# How a nanobody fits the helices and strand of a UPF0102 protein

The starting design is a nanobody that lays its CDR3 along a strand of the target, while its framework and other loops lean against a neighboring helical surface. The target is the UPF0102 protein HYW15_00700 from the Parcubacteria group. Nobody has measured binding here: the structures and outcomes alike are computed predictions.

Target sequence: MKTQKQVVGNIGEDLASMFLMKHGFKVIERNYRKKWGEIDIVAEKEGVLHFVEVKAISNPNFRPEDAMRAWKKQRLSRAIRTYLLDHKIPDETDFRIDIAAVFLDFLHKKARIRMLENVNL

Starting nanobody: EVQLVESGGGLVQPGGSLTLSCAASGFTFSENDMAWYRQAPGKKRELVAFIDDRGYKNYMDSVKGRFTISRDNAKNSVYLQMNSLRAEDTAVYYCAALILATYMLSWGQGTLVTVSS

This is the structural model for those sequences.
Amino acid sequence: MKTQKQVVGNIGEDLASMFLMKHGFKVIERNYRKKWGEIDIVAEKEGVLHFVEVKAISNPNFRPEDAMRAWKKQRLSRAIRTYLLDHKIPDETDFRIDIAAVFLDFLHKKARIRMLENVNL
Amino acid sequence: EVQLVESGGGLVQPGGSLTLSCAASGFTFSENDMAWYRQAPGKKRELVAFIDDRGYKNYMDSVKGRFTISRDNAKNSVYLQMNSLRAEDTAVYYCAALILATYMLSWGQGTLVTVSS
């Protein structure tokens, strides 16, 4: 029997993208990757750029607020800076960082999303 | 209770065609989005095609031009027409519903598609 970790992957990002689009976001790019960090989803709403970290969670006791460890925050910050430079976006441009917590329940064949908006690095 | 029952899978030769069907119940079908996912052995599940409540469609890149998703709100059904099938399309295909009121995705038990000579 496969573990839930082995099957958790793409469903989380897909559900997060669909949720964002239904809430008025434009999904600009997915899986922006550098050696020093990555951004799961880059989206925009009402002219504001959103960098979204997707956390797929099989443990129902996991708190989404615990999704961002210090070292992960540093890696995300580096990736965001690189993204802004790559796309010639000014450093002072306002942006938001969100966490999309996706709770997966493969036994009952369902998943649920919870958004934590505007998380501080 | 949400129920999604896939059918139409089977063995087909490369270049062939299949139509998958999904019968849905337990929610207001016409107000919610539907999707097809697939999972090959040892691989991650991936989104194949999506159709929203208004008929907007989107596809993964590798199936664009070959697969067509459609829905029939009178029959509470969603379909995946698969043409020009390739060996890499071999997978279990899952029907899924995105239920907006509860921010939930539910999926069925799957139907196997095997593309082989």

Numbering is sequential along each chain and follows no antibody scheme. Binder Tyr103, Leu105 and Trp107 form backbone hydrogen bonds with target Ile113, Ala111 and Lys109, respectively. On the helical side, binder Phe50 and Leu98 rest against target Met18, and binder Asp33 and Asp53 form salt bridges with target Lys22.

## CDR1 and CDR2

The first mutant changes phenylalanine 29 to valine, at a CDR1 position with no stable target contact. Predicted affinity is lower than for the starting design, which remains the incumbent, or best design so far. The mutant cannot be placed reliably on the target. Contacts do not explain this, though the ring may support the loop from within.

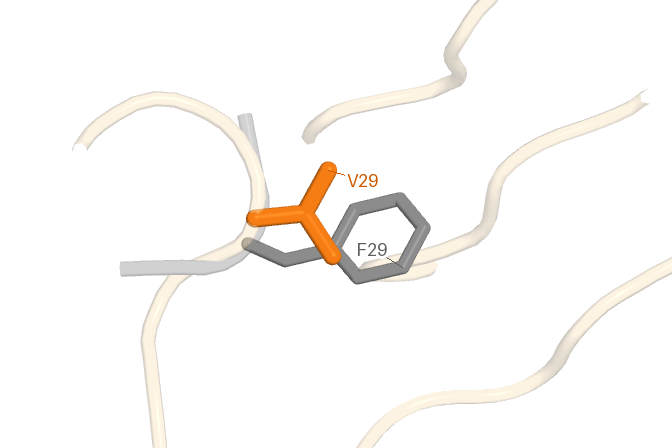
Phenylalanine 29 to valine, with the old side chain gray and the new one orange; target residues, blue in close-ups, are too distant to appear here. Dashes in these pictures mark polar contacts in a single prediction; the text follows the consensus of the predictions, so the two can differ.

In CDR2, lysine 57 to isoleucine replaces another residue without a lasting hold on the target. Predicted affinity is about the same, and lysine stays. Isoleucine finds no steady partner either, which probably explains the indifference.

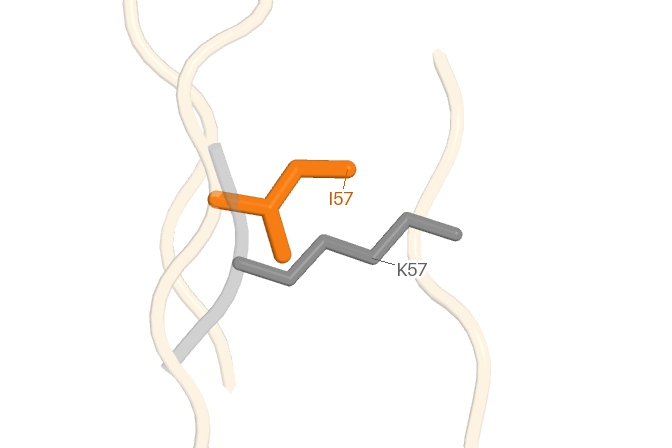
Lysine 57 to isoleucine, with no target residue near enough to draw.

Phenylalanine 50 to glutamate puts a charge where a CDR2 ring lies against target Met18. This leaves predicted affinity essentially unchanged, so the incumbent stands. Glutamate only grazes Met18, suggesting that the ring's contact contributes little.

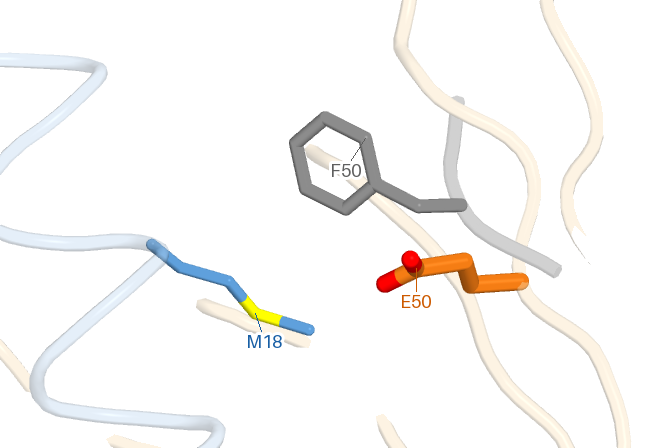
Phenylalanine 50 to glutamate, beside target Met18.

Phenylalanine 50 to methionine trades the same ring on target Met18 for a flexible, nonpolar chain. Again predicted affinity holds level, and phenylalanine is retained. Methionine preserves the contact, and the position appears tolerant of quite different chemistries.

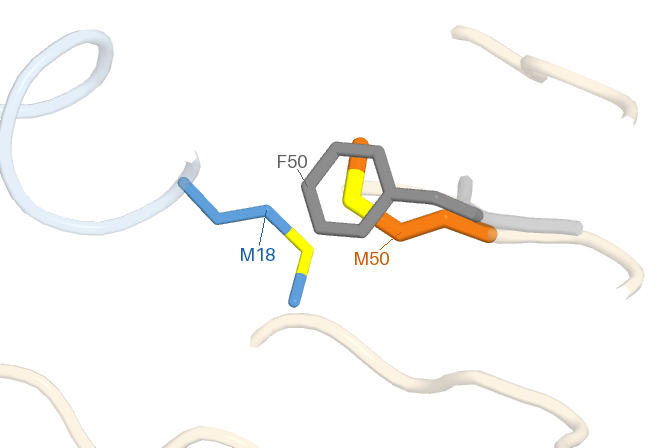
Phenylalanine 50 to methionine, beside target Met18.

## The loops around target Phe19 and Lys22

Tyrosine 103 to arginine alters a CDR3 residue that touches target Phe19, His23 and Ile113. Predicted affinity is higher, and this mutant becomes the incumbent. Arginine keeps the Phe19 contact and the backbone bond to Ile113 but gives up the other packing. Its long stem and charged tip may suit a partly exposed site beside an aromatic ring.

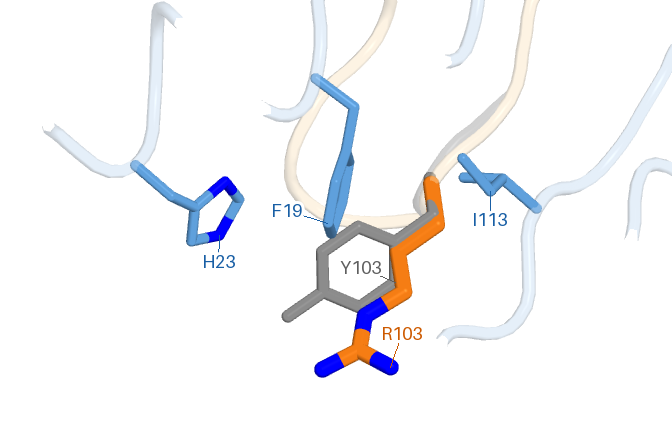
Tyrosine 103 to arginine, with target Phe19, His23 and Ile113.

Asparagine 58 to glutamine lengthens a CDR2 side chain that has no consistent target partner. The mutant has lower predicted affinity and is dropped. Glutamine just brushes target Met21, a contact too faint to explain the loss.

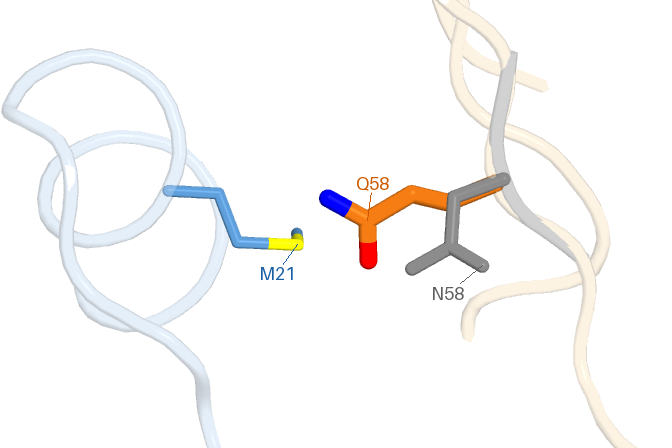
Asparagine 58 to glutamine near target Met21, with the old binder overlaid on the new pose.

Back in CDR3, leucine 100 to aspartate replaces a side chain resting on target Lys22. Predicted affinity is far lower, so leucine stays. No dependable binding arrangement emerges. Although aspartate could in principle pair with lysine, a short, charged group may be costly to shield from water here, or may distort the loop.

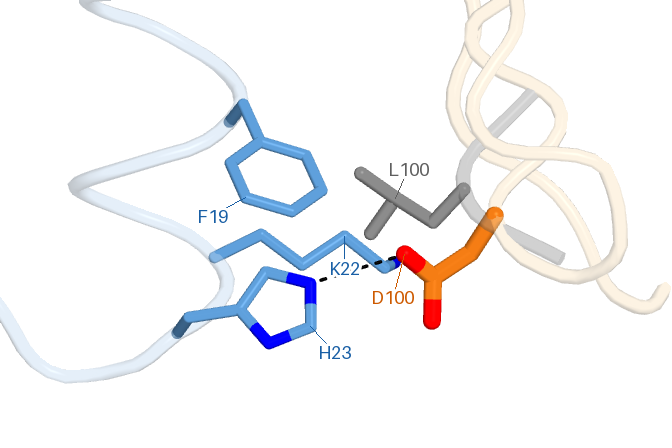
Leucine 100 to aspartate, with target Phe19, Lys22 and His23.

## CDR3 between strand and helix

Methionine 104 to tryptophan enlarges a residue lying across target Lys110 and Arg112. The result is a much lower predicted affinity, and the mutation is discarded. The modelled complex becomes uncertain, possibly because the rigid indole cannot fit between those long side chains while the backbones stay paired.

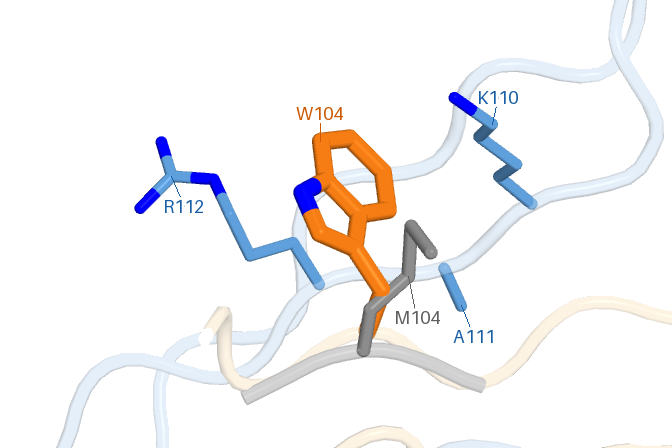
Methionine 104 to tryptophan, with target Lys110, Ala111 and Arg112.

Leucine 98 to phenylalanine adds bulk near the start of CDR3, where leucine touches target Met18. Predicted affinity comes out higher, and Phe98 joins Arg103 in the incumbent. The ring reaches target Asp14 and Leu15 as well as Met18. Broader coverage of the helix seems to outweigh a lost contact between binder Arg45 and target Ile11.

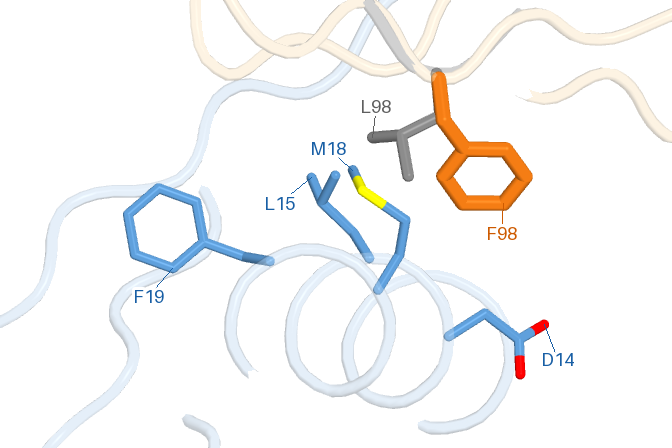
Leucine 98 to phenylalanine, with target Asp14, Leu15, Met18 and Phe19.

Arginine 103 to isoleucine changes the residue that leans on target Phe19 and bonds to the Ile113 backbone. Predicted affinity is sharply lower, and arginine is kept. Isoleucine touches both residues, but the backbone bond disappears, as does the bridge from binder Asp53 to target Lys22. Binder Asp33 and Arg45 gain contacts with target Met18 and Ile11, respectively, yet these apparently cannot make up for the lost polar interactions.

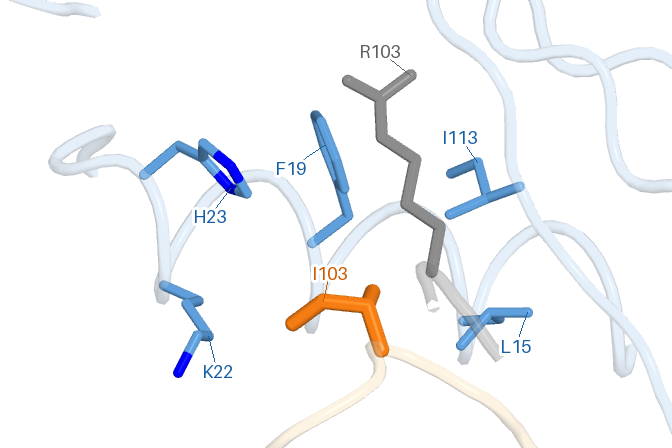
Arginine 103 to isoleucine, with target Leu15, Phe19, Lys22, His23 and Ile113.

Leucine 105 to glutamine introduces an amide where the binder covers target Ile11 and Leu15 and pairs with the Ala111 backbone. This mutant falls far below the incumbent in predicted affinity and is set aside. Glutamine retains the backbone bond and the Leu15 contact but loses Ile11. This greasy patch probably needs a nonpolar partner.

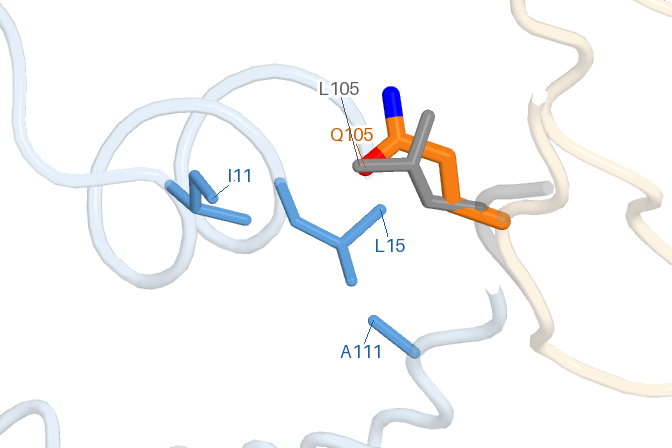
Leucine 105 to glutamine, with target Ile11, Leu15 and Ala111.

Phenylalanine 98 to methionine swaps the ring spanning target Asp14, Leu15 and Met18 for a flexible chain. Predicted affinity is lower, so phenylalanine remains. Methionine reaches Leu15 and Met18 but misses Asp14, while binder Arg45 recovers its contact with target Ile11. The ring likely fills this space more completely than either methionine or leucine.

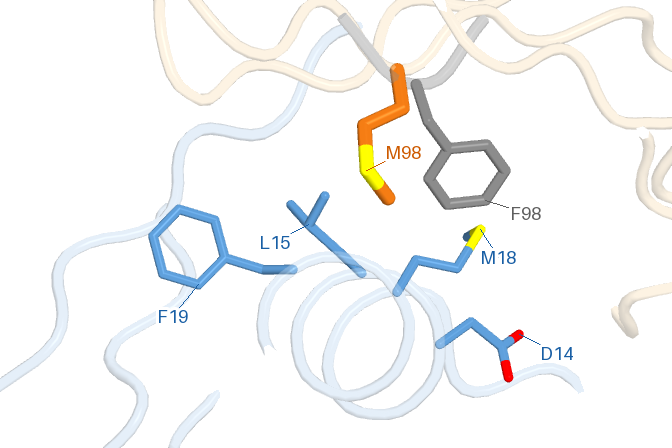
Phenylalanine 98 to methionine, with target Asp14, Leu15, Met18 and Phe19.

Phenylalanine 98 to asparagine offers those same target residues a small, polar side chain. Here predicted affinity is much lower, and the incumbent is unchanged. There is no trustworthy pose to inspect, but the series suggests that both size and hydrophobicity matter at this position.

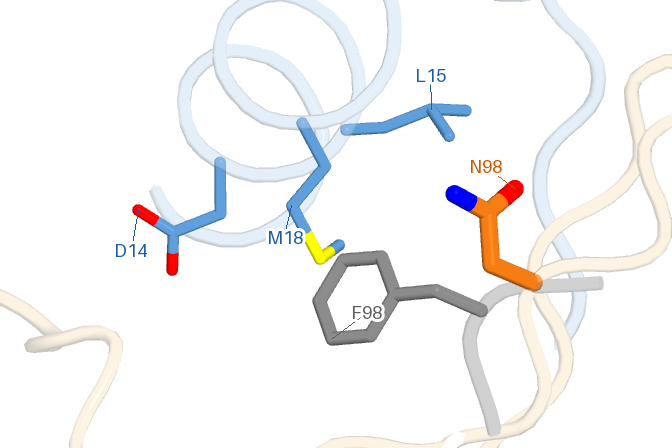
Phenylalanine 98 to asparagine, with target Asp14, Leu15 and Met18.

## The middle of CDR3, and CDR1

Threonine 102 to glycine removes a CDR3 side chain that only skims target Arg112. Predicted affinity is higher, making this the new incumbent. Glycine lies in light contact with target Leu15, Met18, Phe19, Lys22 and Ile113. Binder Tyr37 and Arg45 settle against target Asp14 and Ile11, respectively, while binder Asp53 and Leu100 let go of target Lys22. Glycine's small size and backbone freedom may allow the nanobody to reseat itself.

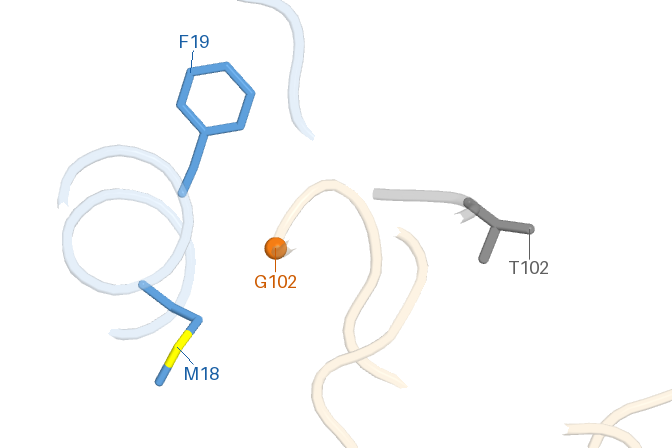
Threonine 102 to glycine near target Met18 and Phe19, with the old binder overlaid on the new pose.

Arginine 103 to phenylalanine replaces a residue that now hydrogen bonds to target His23, besides touching Phe19 and pairing with the Ile113 backbone. Predicted affinity ends up far lower, and arginine stays. The ring contacts all of these residues and keeps the backbone bond, but loses the bond to His23. Since tyrosine and isoleucine also trail arginine, its charged, hydrogen-bonding tip seems more valuable than extra nonpolar packing.

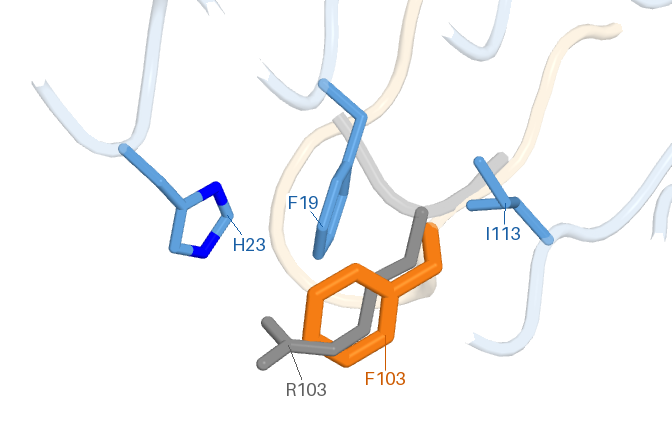
Arginine 103 to phenylalanine, with target Phe19, His23 and Ile113.

Threonine 28 to alanine trims a CDR1 residue with no persistent target contact. There is no appreciable change in predicted affinity, and threonine is retained. Alanine likewise stays clear of the target, so the position probably matters little to the interface.

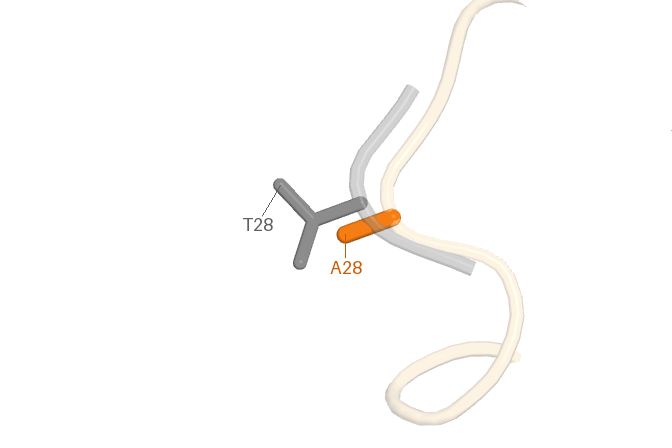
Threonine 28 to alanine, with no target residue close enough to show.

## The interface as a whole

The best design combines leucine 98 to phenylalanine, threonine 102 to glycine and tyrosine 103 to arginine. Its predicted affinity is much higher than that of the starting nanobody, and its interface is modelled with confidence.

Final nanobody: EVQLVESGGGLVQPGGSLTLSCAASGFTFSENDMAWYRQAPGKKRELVAFIDDRGYKNYMDSVKGRFTISRDNAKNSVYLQMNSLRAEDTAVYYCAAFILAGRMLSWGQGTLVTVSS

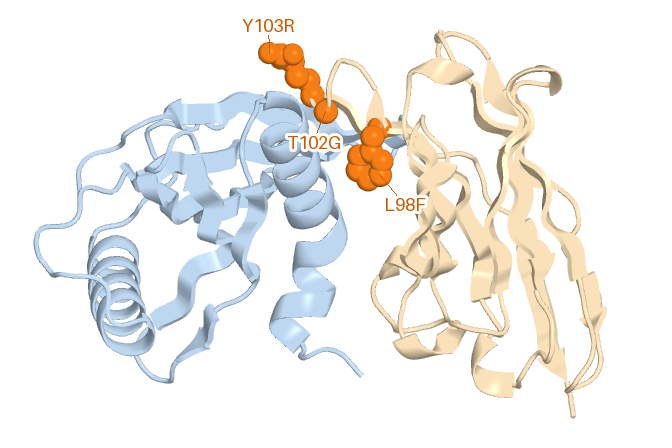
The final complex, with the target pale blue, the binder pale orange and the side chains that differ from the start as orange spheres.

The predictions favor a binder whose residues 103, 105 and 107 pair with the target strand through their backbones, with Trp107 also resting against target Phe106, Lys109 and Lys110. Toward the helix, they favor an aromatic ring at binder position 98 over target Asp14, Leu15 and Met18, a nonpolar leucine at 105 over target Ile11 and Leu15, and arginine at 103 beside target Phe19 and His23, preceded by glycine at 102. Binder Asp33, Tyr37 and Arg45 add supporting contacts, though no mutant tests them, while positions 28, 50 and 57 tolerate the substitutions tried.

The changes to avoid in the binder, according to these predictions, are polar amides at 98 or 105, aspartate at 100, hydrophobic replacements at 103 and tryptophan at 104. Phe29 and Asn58 are also best kept, even though neither steadily touches the target.